# Substitutions in a minibinder against a DUF4166 domain-containing protein

The target was a DUF4166 domain-containing protein.

Target sequence: MRGMTRDESLFPALLGPAWAGLAAPVRRAHGGRGSIALRGQADVVGTDSRAARLLRQLLGVPAPGPAQPLTVEIERDGDGERWTRRFAHGRMRSRLSAGPDRRLHERLGPVLLRFRLEADGGAIHWHLLGARLLGLPLPRRWLGHVLACSGAEGDRYAFTVEASLPGIGRWIGYRGTLEVDDGA

Starting minibinder: MSALFLLEGAPEEFIKEVKERDPKLYEEIEKKREGEEITLIILSKKEGALYGFNKNGNEIFKIKAKNEEDLEKKAKVLKEAWKEIVEAILE

Modelled complex:
């Protein structure tokens, strides 16, 4: 995708004029041209079926529990961002880039997720539009539900993520706040 | 490599595709599932095994691979069978 200017990072470019309305911690986390780290805690929830436990294990997310440590490292380059979400005993790595029509693409291993970003109430809302697995688009009935929101609580970055699959239910949810460390 | 295979809508068609590609894996799955419908398969590189689940997320079977090479062979069979079913559904 070649729609970004050299002076804009991924999220400002995708959100356009709406970028200015985001809360300061959100703009600090997603703006700028360099690497940044967000550090804090997450409350993790999810169903306790065997399938859900294994899915969480595959993604490197710990078992449900409150106040678990989380670091989000964002490395920026000319074509997008590499995100590493580190929990105590695991990590999720993904690559984010711009797709057509101001869509956000997130590649997480063999999965490609497509999102529409919406700025509202000072927060970024991530709307799942589709997914590809092993290069094939998934039928709409298989997509489940994904809720993702990047906002603020005071001077801290606040997030909520929930994901469900048909027949399994809400196999993962995590929410919390992170201190934005921009390396002064 | 870990992988996830959603079988919603075509679980028996998937099993037939597995049979065509690897009859021994097919027989092992059939013996272990005892007729129960599989809606999700997870292949875990960390545990060296593949798992089948019913629609409630309960484990129907676990098949441990002999080694990493065997796991990769099983993964290839499952990926190819799954791709065939997904392509058929999308047409």
């Amino acid at each position: 995708m070649r729609g970004m200017t050299r002076d804009e990072s991924l999220f400002p470019a995708l959100l356009g004029p709406a970028w200015a309305g985001l809360a300061a911690p959100v703009r600090r986390a997603h703006g700028g041209r360099g690497s940044i780290a967000l550090r804090g805690q997450a409350d993790v929830v999810g169903t306790d079926s065997r399938a859900a436990r294994l899915l969480r294990q595959l993604l490197g997310v710990p078992a449900p529990g409150p106040a678990q440590p989380l670091t989000v490292e964002i490395e920026r380059d000319g074509d997008g961002e590499r995100w590493t979400r580190r929990f105590a005993h695991g990590r999720m790595r993904s690559r984010l880039s711009a797709g057509p029509d101001r869509r956000l693409h997130e590649r997480l291993g063999p999965v490609l997720l497509r999102f529409r970003l919406e700025a509202d109430g000072g927060a970024i809302h991530w709307h799942l539009l589709g997914a590809r697995l092993l290069g094939l688009p998934l039928p709409r009935r298989w997509l489940g539900h994904v809720l993702a929101c990047s906002g603020a609580e005071g001077d801290r970055y606040a997030f909520t993520v929930e994901a469900s699959l048909p027949g399994i239910g809400r196999w993962i949810g995590y929410r919390g706040t992170l201190e934005v460390d921009d390396g002064a | 490599m870990s992988a996830l295979f959603l079988l919603e809508g075509a679980p028996e068609e998937f099993i037939k595709e597995v049979k065509e590609r690897d009859p021994k894996l097919y027989e092992e799955i059939e013996k272990k599932r005892e007729g129960e419908e599989i809606t999700l398969i997870i292949l875990s590189k960390k545990e060296g095994a593949l798992y089948g689940f019913n629609k409630n997320g309960n484990e129907i079977f676990k098949i441990k691979a002999k080694n990493e090479e065997d796991l990769e062979k099983k993964a290839k069979v499952l990926k190819e069978a799954w791709k065939e079913i997904v392509e058929a559904i999308l047409e």

All structures and effects on binding described here came from computation, not experiment.

## 1. Glu87→Val

Glu87, in the binder's third helix, rested against target Leu136. Against the starting design, Glu87→Val was predicted to give a poorer binder. The candidate could not be placed reliably on the target. Valine branches at its β-carbon and is a poor helix former, which may have outweighed any benefit of facing leucine with a nonpolar group.

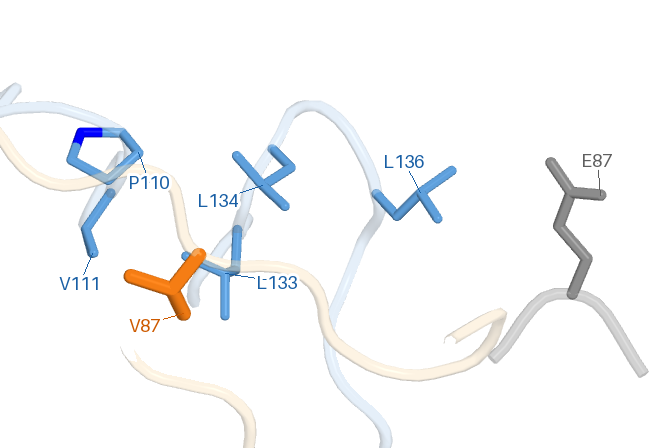
Glu87→Val overlaid on the earlier pose, with the old side chain gray, the new one orange, and target residues, including Leu134 and Leu136, blue. In every panel, a dashed line is a polar contact in that particular model; some don't hold up in repeat predictions, and the text doesn't count them.

## 2. Glu47→Trp

Binder loop residue Glu47 formed a salt bridge with target Arg50. What Glu47→Trp did, in the model, was leave binding about as it was. The tryptophan only grazed target Leu54 and Gln57, so the lost salt bridge probably mattered little. The substitution was not kept.

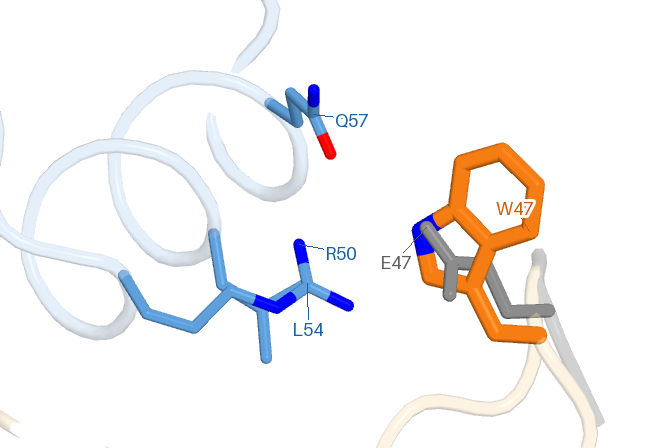
Glu47→Trp beside target Arg50, Leu54 and Gln57.

## 3. Glu87→Ile

This candidate put isoleucine in place of the helical Glu87, the neighbor of target Leu136. In the Glu87→Ile variant, predicted recognition of the target was poorer than in the starting design. No dependable bound arrangement emerged. Isoleucine shares valine's β-branching and lack of charge, and either property could underlie both results.

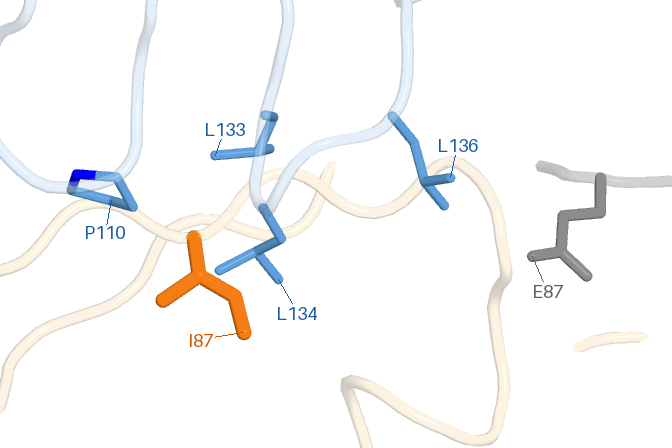
Glu87→Ile overlaid on the earlier pose, near target Leu133, Leu134 and Leu136.

## 4. Leu90→Lys

Near the end of the binder's third helix, Leu90 lay against target Pro137 and Pro139. Compared with the starting design, Leu90→Lys was predicted to weaken binding. The lysine's position was uncertain, but proline rings offer a nonpolar surface that plausibly suits leucine better than a flexible, charged side chain.

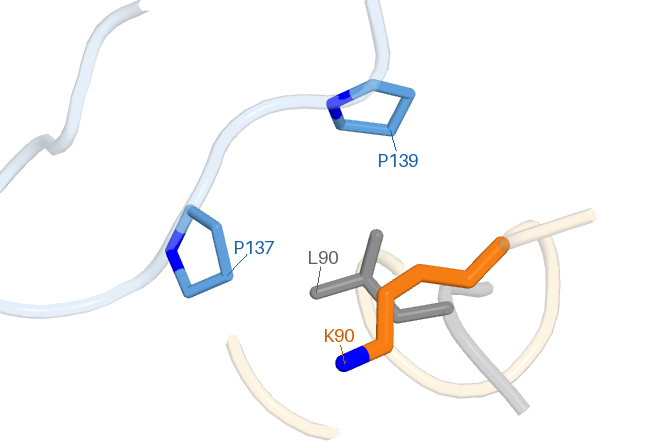
Leu90→Lys with target Pro137 and Pro139.

## 5. Gly9→Asp

Gly9, in the loop after the binder's first strand, made only glancing contact with target Arg141. The computed effect of Gly9→Asp was to boost binding greatly, and this candidate became the best design so far.

Asp9 lay against target Arg141 and Trp142, forming a salt bridge with the first and a hydrogen bond with the second. A carboxylate complements both guanidinium and indole NH groups, which likely explained the gain. Contacts also shifted elsewhere: binder Phe5 reached target Leu134 and binder Gly57 bonded to the backbone of target Arg50, while binder Glu8 lost its backbone hydrogen bond to target Trp142.

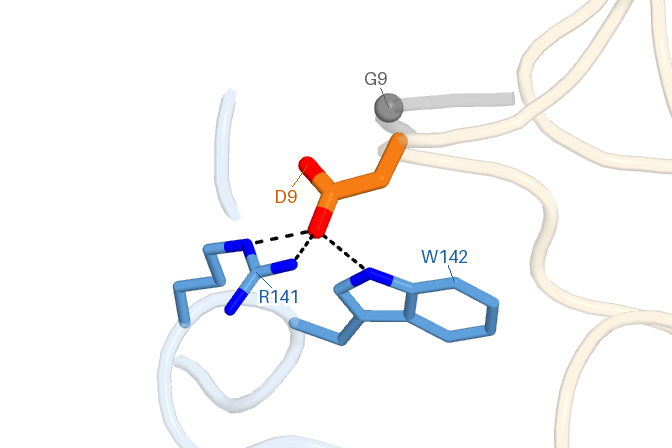
Gly9→Asp with target Arg141 and Trp142.

## 6. Glu59→Arg

Binder loop residue Glu59 lay alongside target Arg50 in a salt bridge. In the Glu59→Arg variant, modelled recognition was far poorer than in the best design so far. No reliable complex was obtained. The charge reversal presumably turned an attraction to Arg50 into a repulsion.

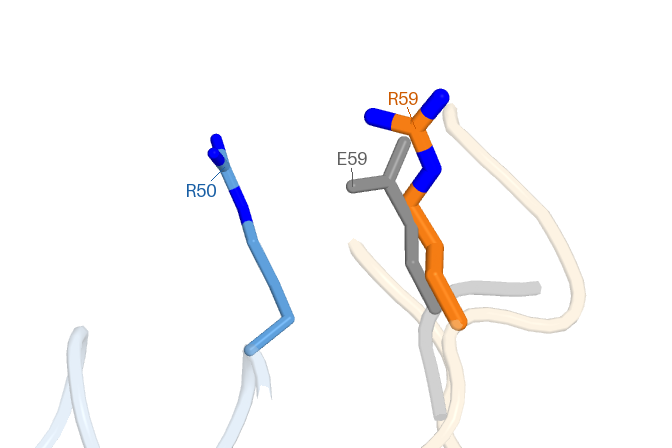
Glu59→Arg beside target Arg50.

## 7. Gly57→Ser

The backbone of Gly57, in a binder loop, was hydrogen-bonded to the backbones of target Arg50 and Ala51. Against the best design so far, Gly57→Ser was predicted to make a much poorer binder. Its placement was unresolved. Glycine permits close approach and backbone angles that are costly for other residues, and this pairing may have needed either.

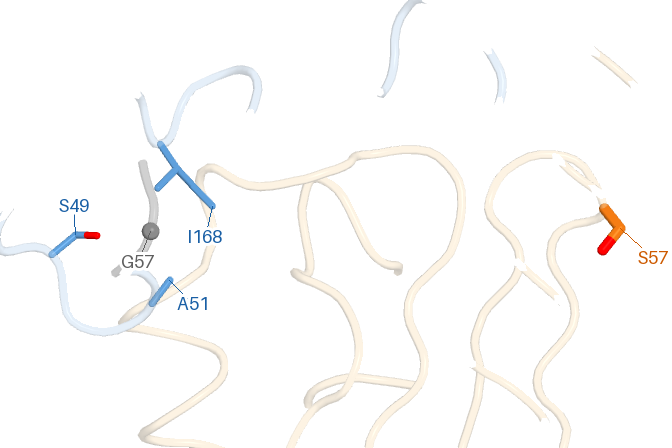
Gly57→Ser overlaid on the earlier pose, near target Ser49, Ala51 and Ile168.

## 8. Leu4→Met

In the best design so far, Leu4 on the binder's first strand touched target Leu133. What Leu4→Met did was reduce predicted binding. Methionine met target Leu55 instead, and binder Gly57 lost its hydrogen bond to target Arg50. The longer, more flexible side chain may have seated the binder less well, despite some new contacts elsewhere.

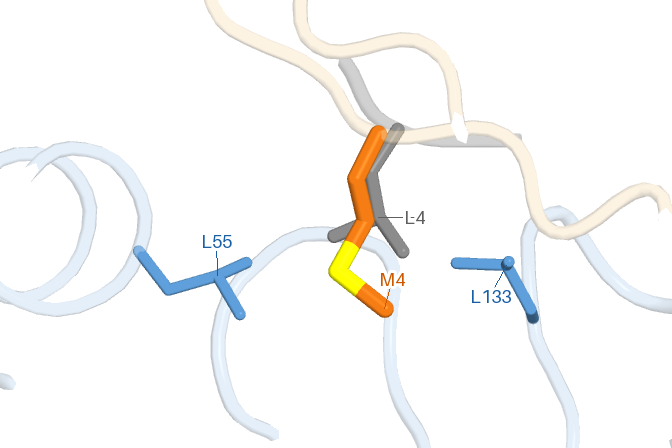
Leu4→Met with target Leu55 and Leu133.

## 9. Glu8→Arg

Binder loop residue Glu8 leaned on target Trp142 and Pro166. With Glu8→Arg, recognition of the target was computed to be far poorer. Arginine kept both neighbors, but binder Phe5 parted from target Leu134, and binder Gly57 lost its bond to target Arg50. A positive charge may also have been unwelcome near target Arg141, the partner of binder Asp9.

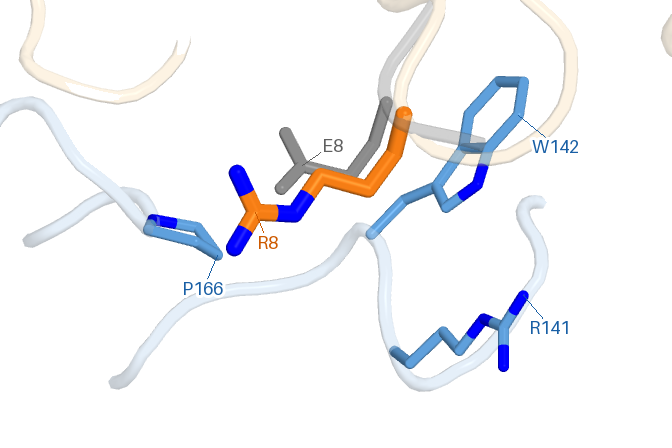
Glu8→Arg with target Arg141, Trp142 and Pro166.

## 10. Glu8→Phe

Here the same glutamate, lying against target Trp142 and Pro166, became phenylalanine. Against the best design so far, Glu8→Phe was predicted to give a better binder, and it was carried forward with Asp9.

The ring retained both contacts and extended to target Leu165. Binder Leu4 and Leu6 also gained contacts with target Leu55 and Leu133, respectively. A patch of tryptophan, leucine and proline is largely nonpolar, so it probably accommodated an aromatic ring better than a charge of either sign.

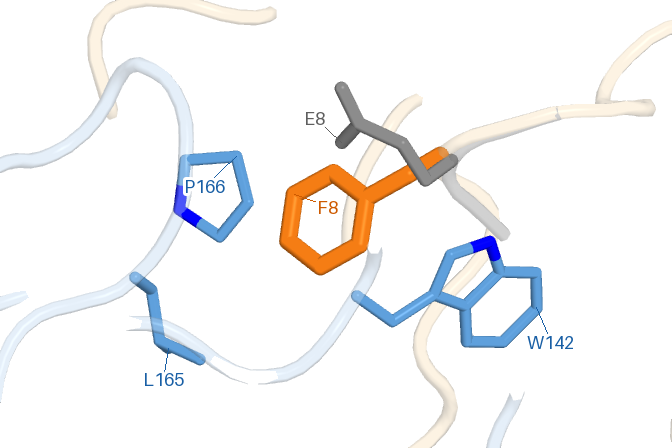
Glu8→Phe with target Trp142, Leu165 and Pro166.

## 11. Tyr51→Phe

Tyr51, on the binder's third strand, sat against target Leu54. The modelled effect of Tyr51→Phe was to reduce binding relative to the design carrying Phe8 and Asp9. Phenylalanine still met Leu54, and the contacts did not explain why removing the hydroxyl mattered.

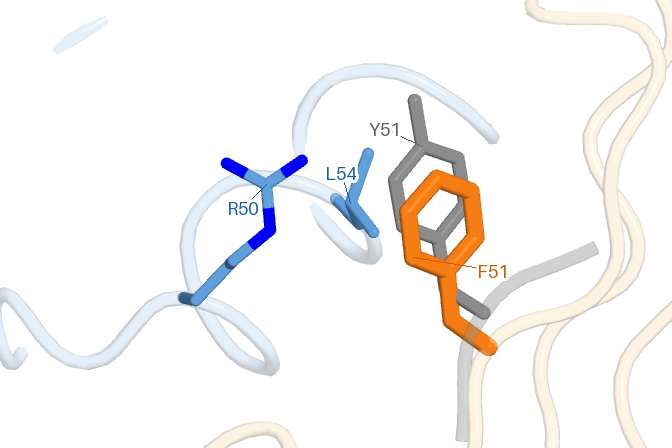
Tyr51→Phe with target Arg50 and Leu54.

## 12. Gly57→Ser

With Phe8 in place, binder Gly57 still paired with the backbone of target Arg50 and Ala51. In this Gly57→Ser variant, predicted recognition was far poorer than in the best design so far. Again no trustworthy pose was found, suggesting that better packing at position 8 could not compensate for disturbing this loop.

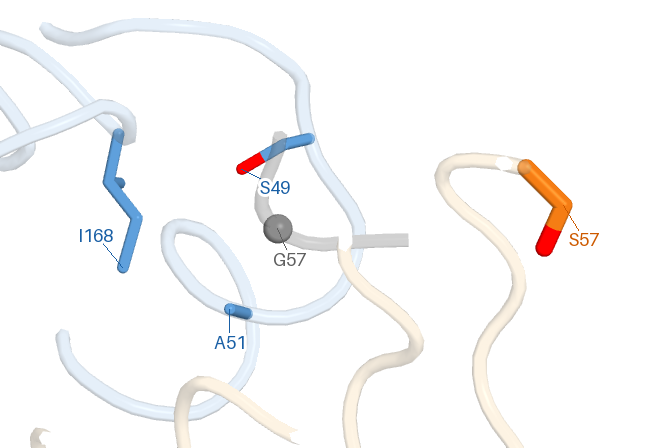
Gly57→Ser superimposed on the earlier pose, beside target Ser49, Ala51 and Ile168.

## 13. Leu40→Gly

Leu40, on the binder's second strand, only brushed target Ala51 and Ile168. Compared with the best design so far, Leu40→Gly was predicted to leave a far weaker binder. Glycine made no lasting target contact, and although new contacts appeared elsewhere, binder Phe5, Leu6 and Gly57 each lost a partner. Leucine may have mainly supported the binder's own sheet, which glycine would tend to loosen.

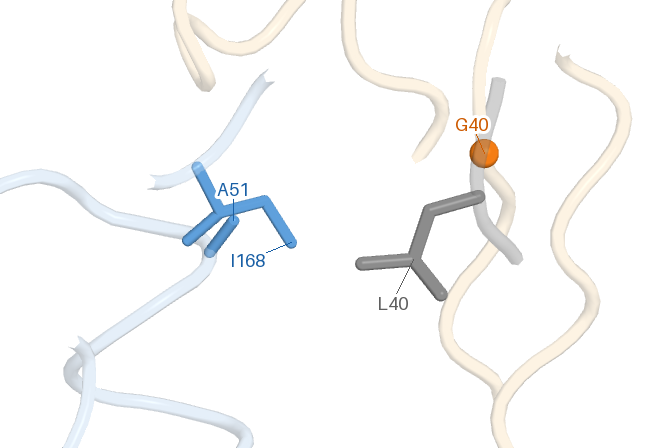
Leu40→Gly with target Ala51 and Ile168.

## 14. Leu40→Phe

This candidate enlarged the same leucine, at the fringe of target Ala51 and Ile168. What Leu40→Phe did was sharply reduce computed binding. The ring engaged both target residues more fully, yet binder Phe5, Leu6 and Gly57 lost the same contacts as with glycine. The two results suggested a need for a side chain of about leucine's size, with closer local packing no guarantee of a better overall fit.

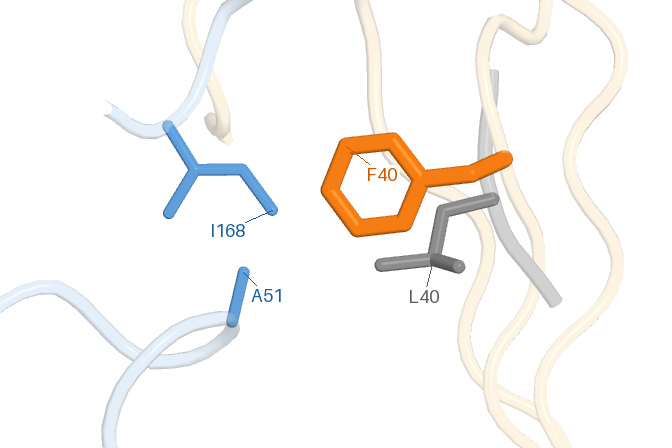
Leu40→Phe with target Ala51 and Ile168.

## 15. Leu7→Tyr

Binder loop residue Leu7 lightly touched target Trp142. In the Leu7→Tyr variant, predicted recognition was essentially unchanged. Tyrosine settled against target Trp142 and Pro166, while the binder's first strand gained some contacts and shed others. These changes may have cancelled out, and Leu7 was retained.

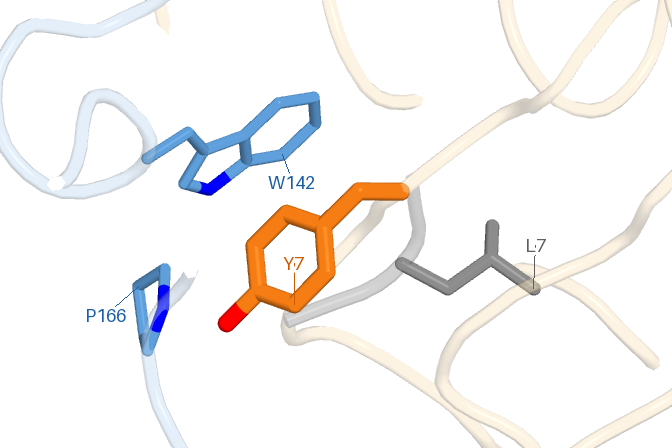
Leu7→Tyr near target Trp142 and Pro166, with the old binder overlaid on the new pose.

## 16. Phe53→Tyr

Phe53, on the binder's third strand, nestled against target Arg50, Ala51 and Leu54. Against the best design so far, Phe53→Tyr was predicted to yield a much poorer binder. Tyrosine kept the first two contacts but lost Leu54, and the bond from binder Gly57 to target Arg50 disappeared. The added hydroxyl was probably too polar or too bulky for this site.

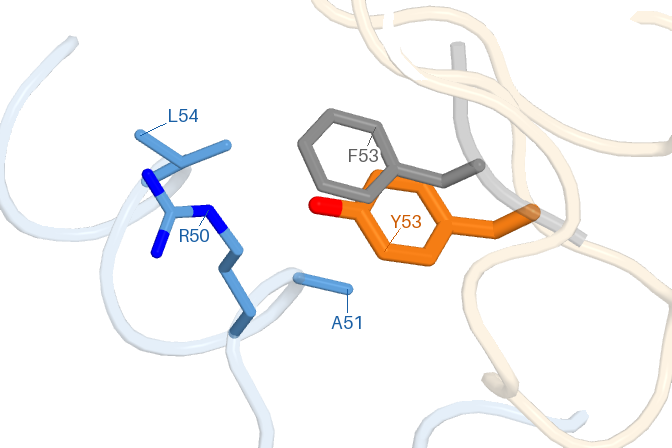
Phe53→Tyr with target Arg50, Ala51 and Leu54.

## 17. Lys83→Glu

Lys83, in the binder's third helix, lay across target Leu134 and Leu136 and hydrogen-bonded to the Leu134 backbone. In the model, what Lys83→Glu did was reduce binding. Glutamate kept only the Leu136 contact, likely because it is shorter and cannot donate a hydrogen bond to a backbone carbonyl.

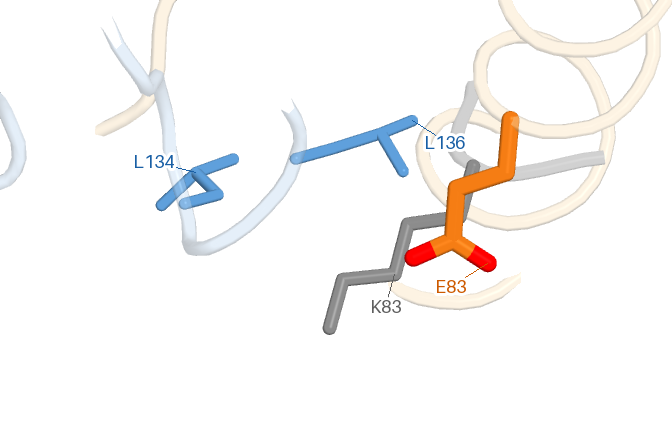
Lys83→Glu with target Leu134 and Leu136.

## 18. Phe53→Leu

Leucine replaced the ring of binder Phe53, which contacted target Arg50, Ala51 and Leu54. With Phe53→Leu, computed recognition stayed about level with the best design so far. Leucine preserved these contacts, implying that nonpolar fit mattered more than aromaticity. The substitution was not adopted.

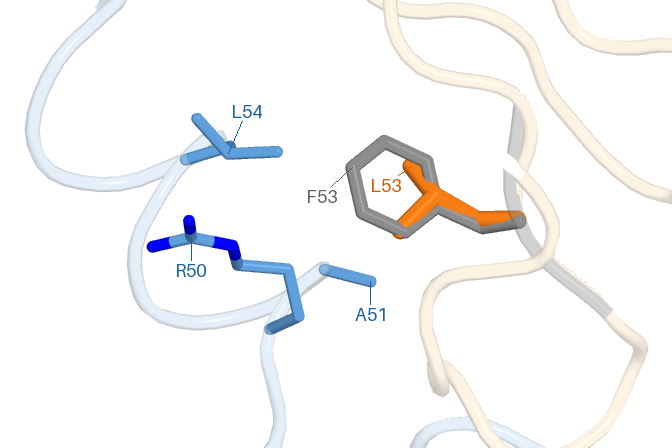
Phe53→Leu with target Arg50, Ala51 and Leu54.

## The final design and the target's preferences

The best design overall carried Glu8→Phe/Gly9→Asp and was predicted to bind far better than the starting design, through a confidently modelled interface.

Final sequence: MSALFLLFDAPEEFIKEVKERDPKLYEEIEKKREGEEITLIILSKKEGALYGFNKNGNEIFKIKAKNEEDLEKKAKVLKEAWKEIVEAILE

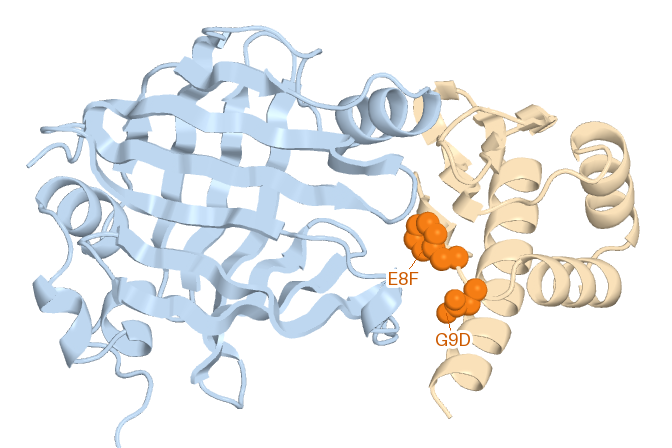
The final complex, with the target pale blue, the binder pale orange, and the Glu8→Phe/Gly9→Asp side chains as orange spheres.

Around target Trp142, the predictions favored polar and nonpolar recognition side by side: aspartate at binder position 9 for target Arg141 and Trp142, and phenylalanine at position 8 for target Trp142, Leu165 and Pro166. The binder's third helix covered the adjoining leucines and prolines, with lysine preferred at 83, glutamate at 87 and leucine at 90. Its Trp82, Val86 and Ile89 supplied further nonpolar contacts but were never varied.

Around target Arg50, Ala51 and Leu54, the predictions favored a binder with glycine at 57 for backbone pairing, an acidic residue at 59, phenylalanine or leucine at 53, and tyrosine at 51. Leucine was preferred at binder positions 4 and 40, whereas positions 7 and 47 each tolerated an aromatic replacement.

The predictions disfavored arginine at binder positions 8 and 59, near the target's own arginines, as well as glutamate at 83, β-branched residues at 87 and lysine at 90. They also weighed heavily against serine at 57, tyrosine at 53, and removing or enlarging the side chain at 40.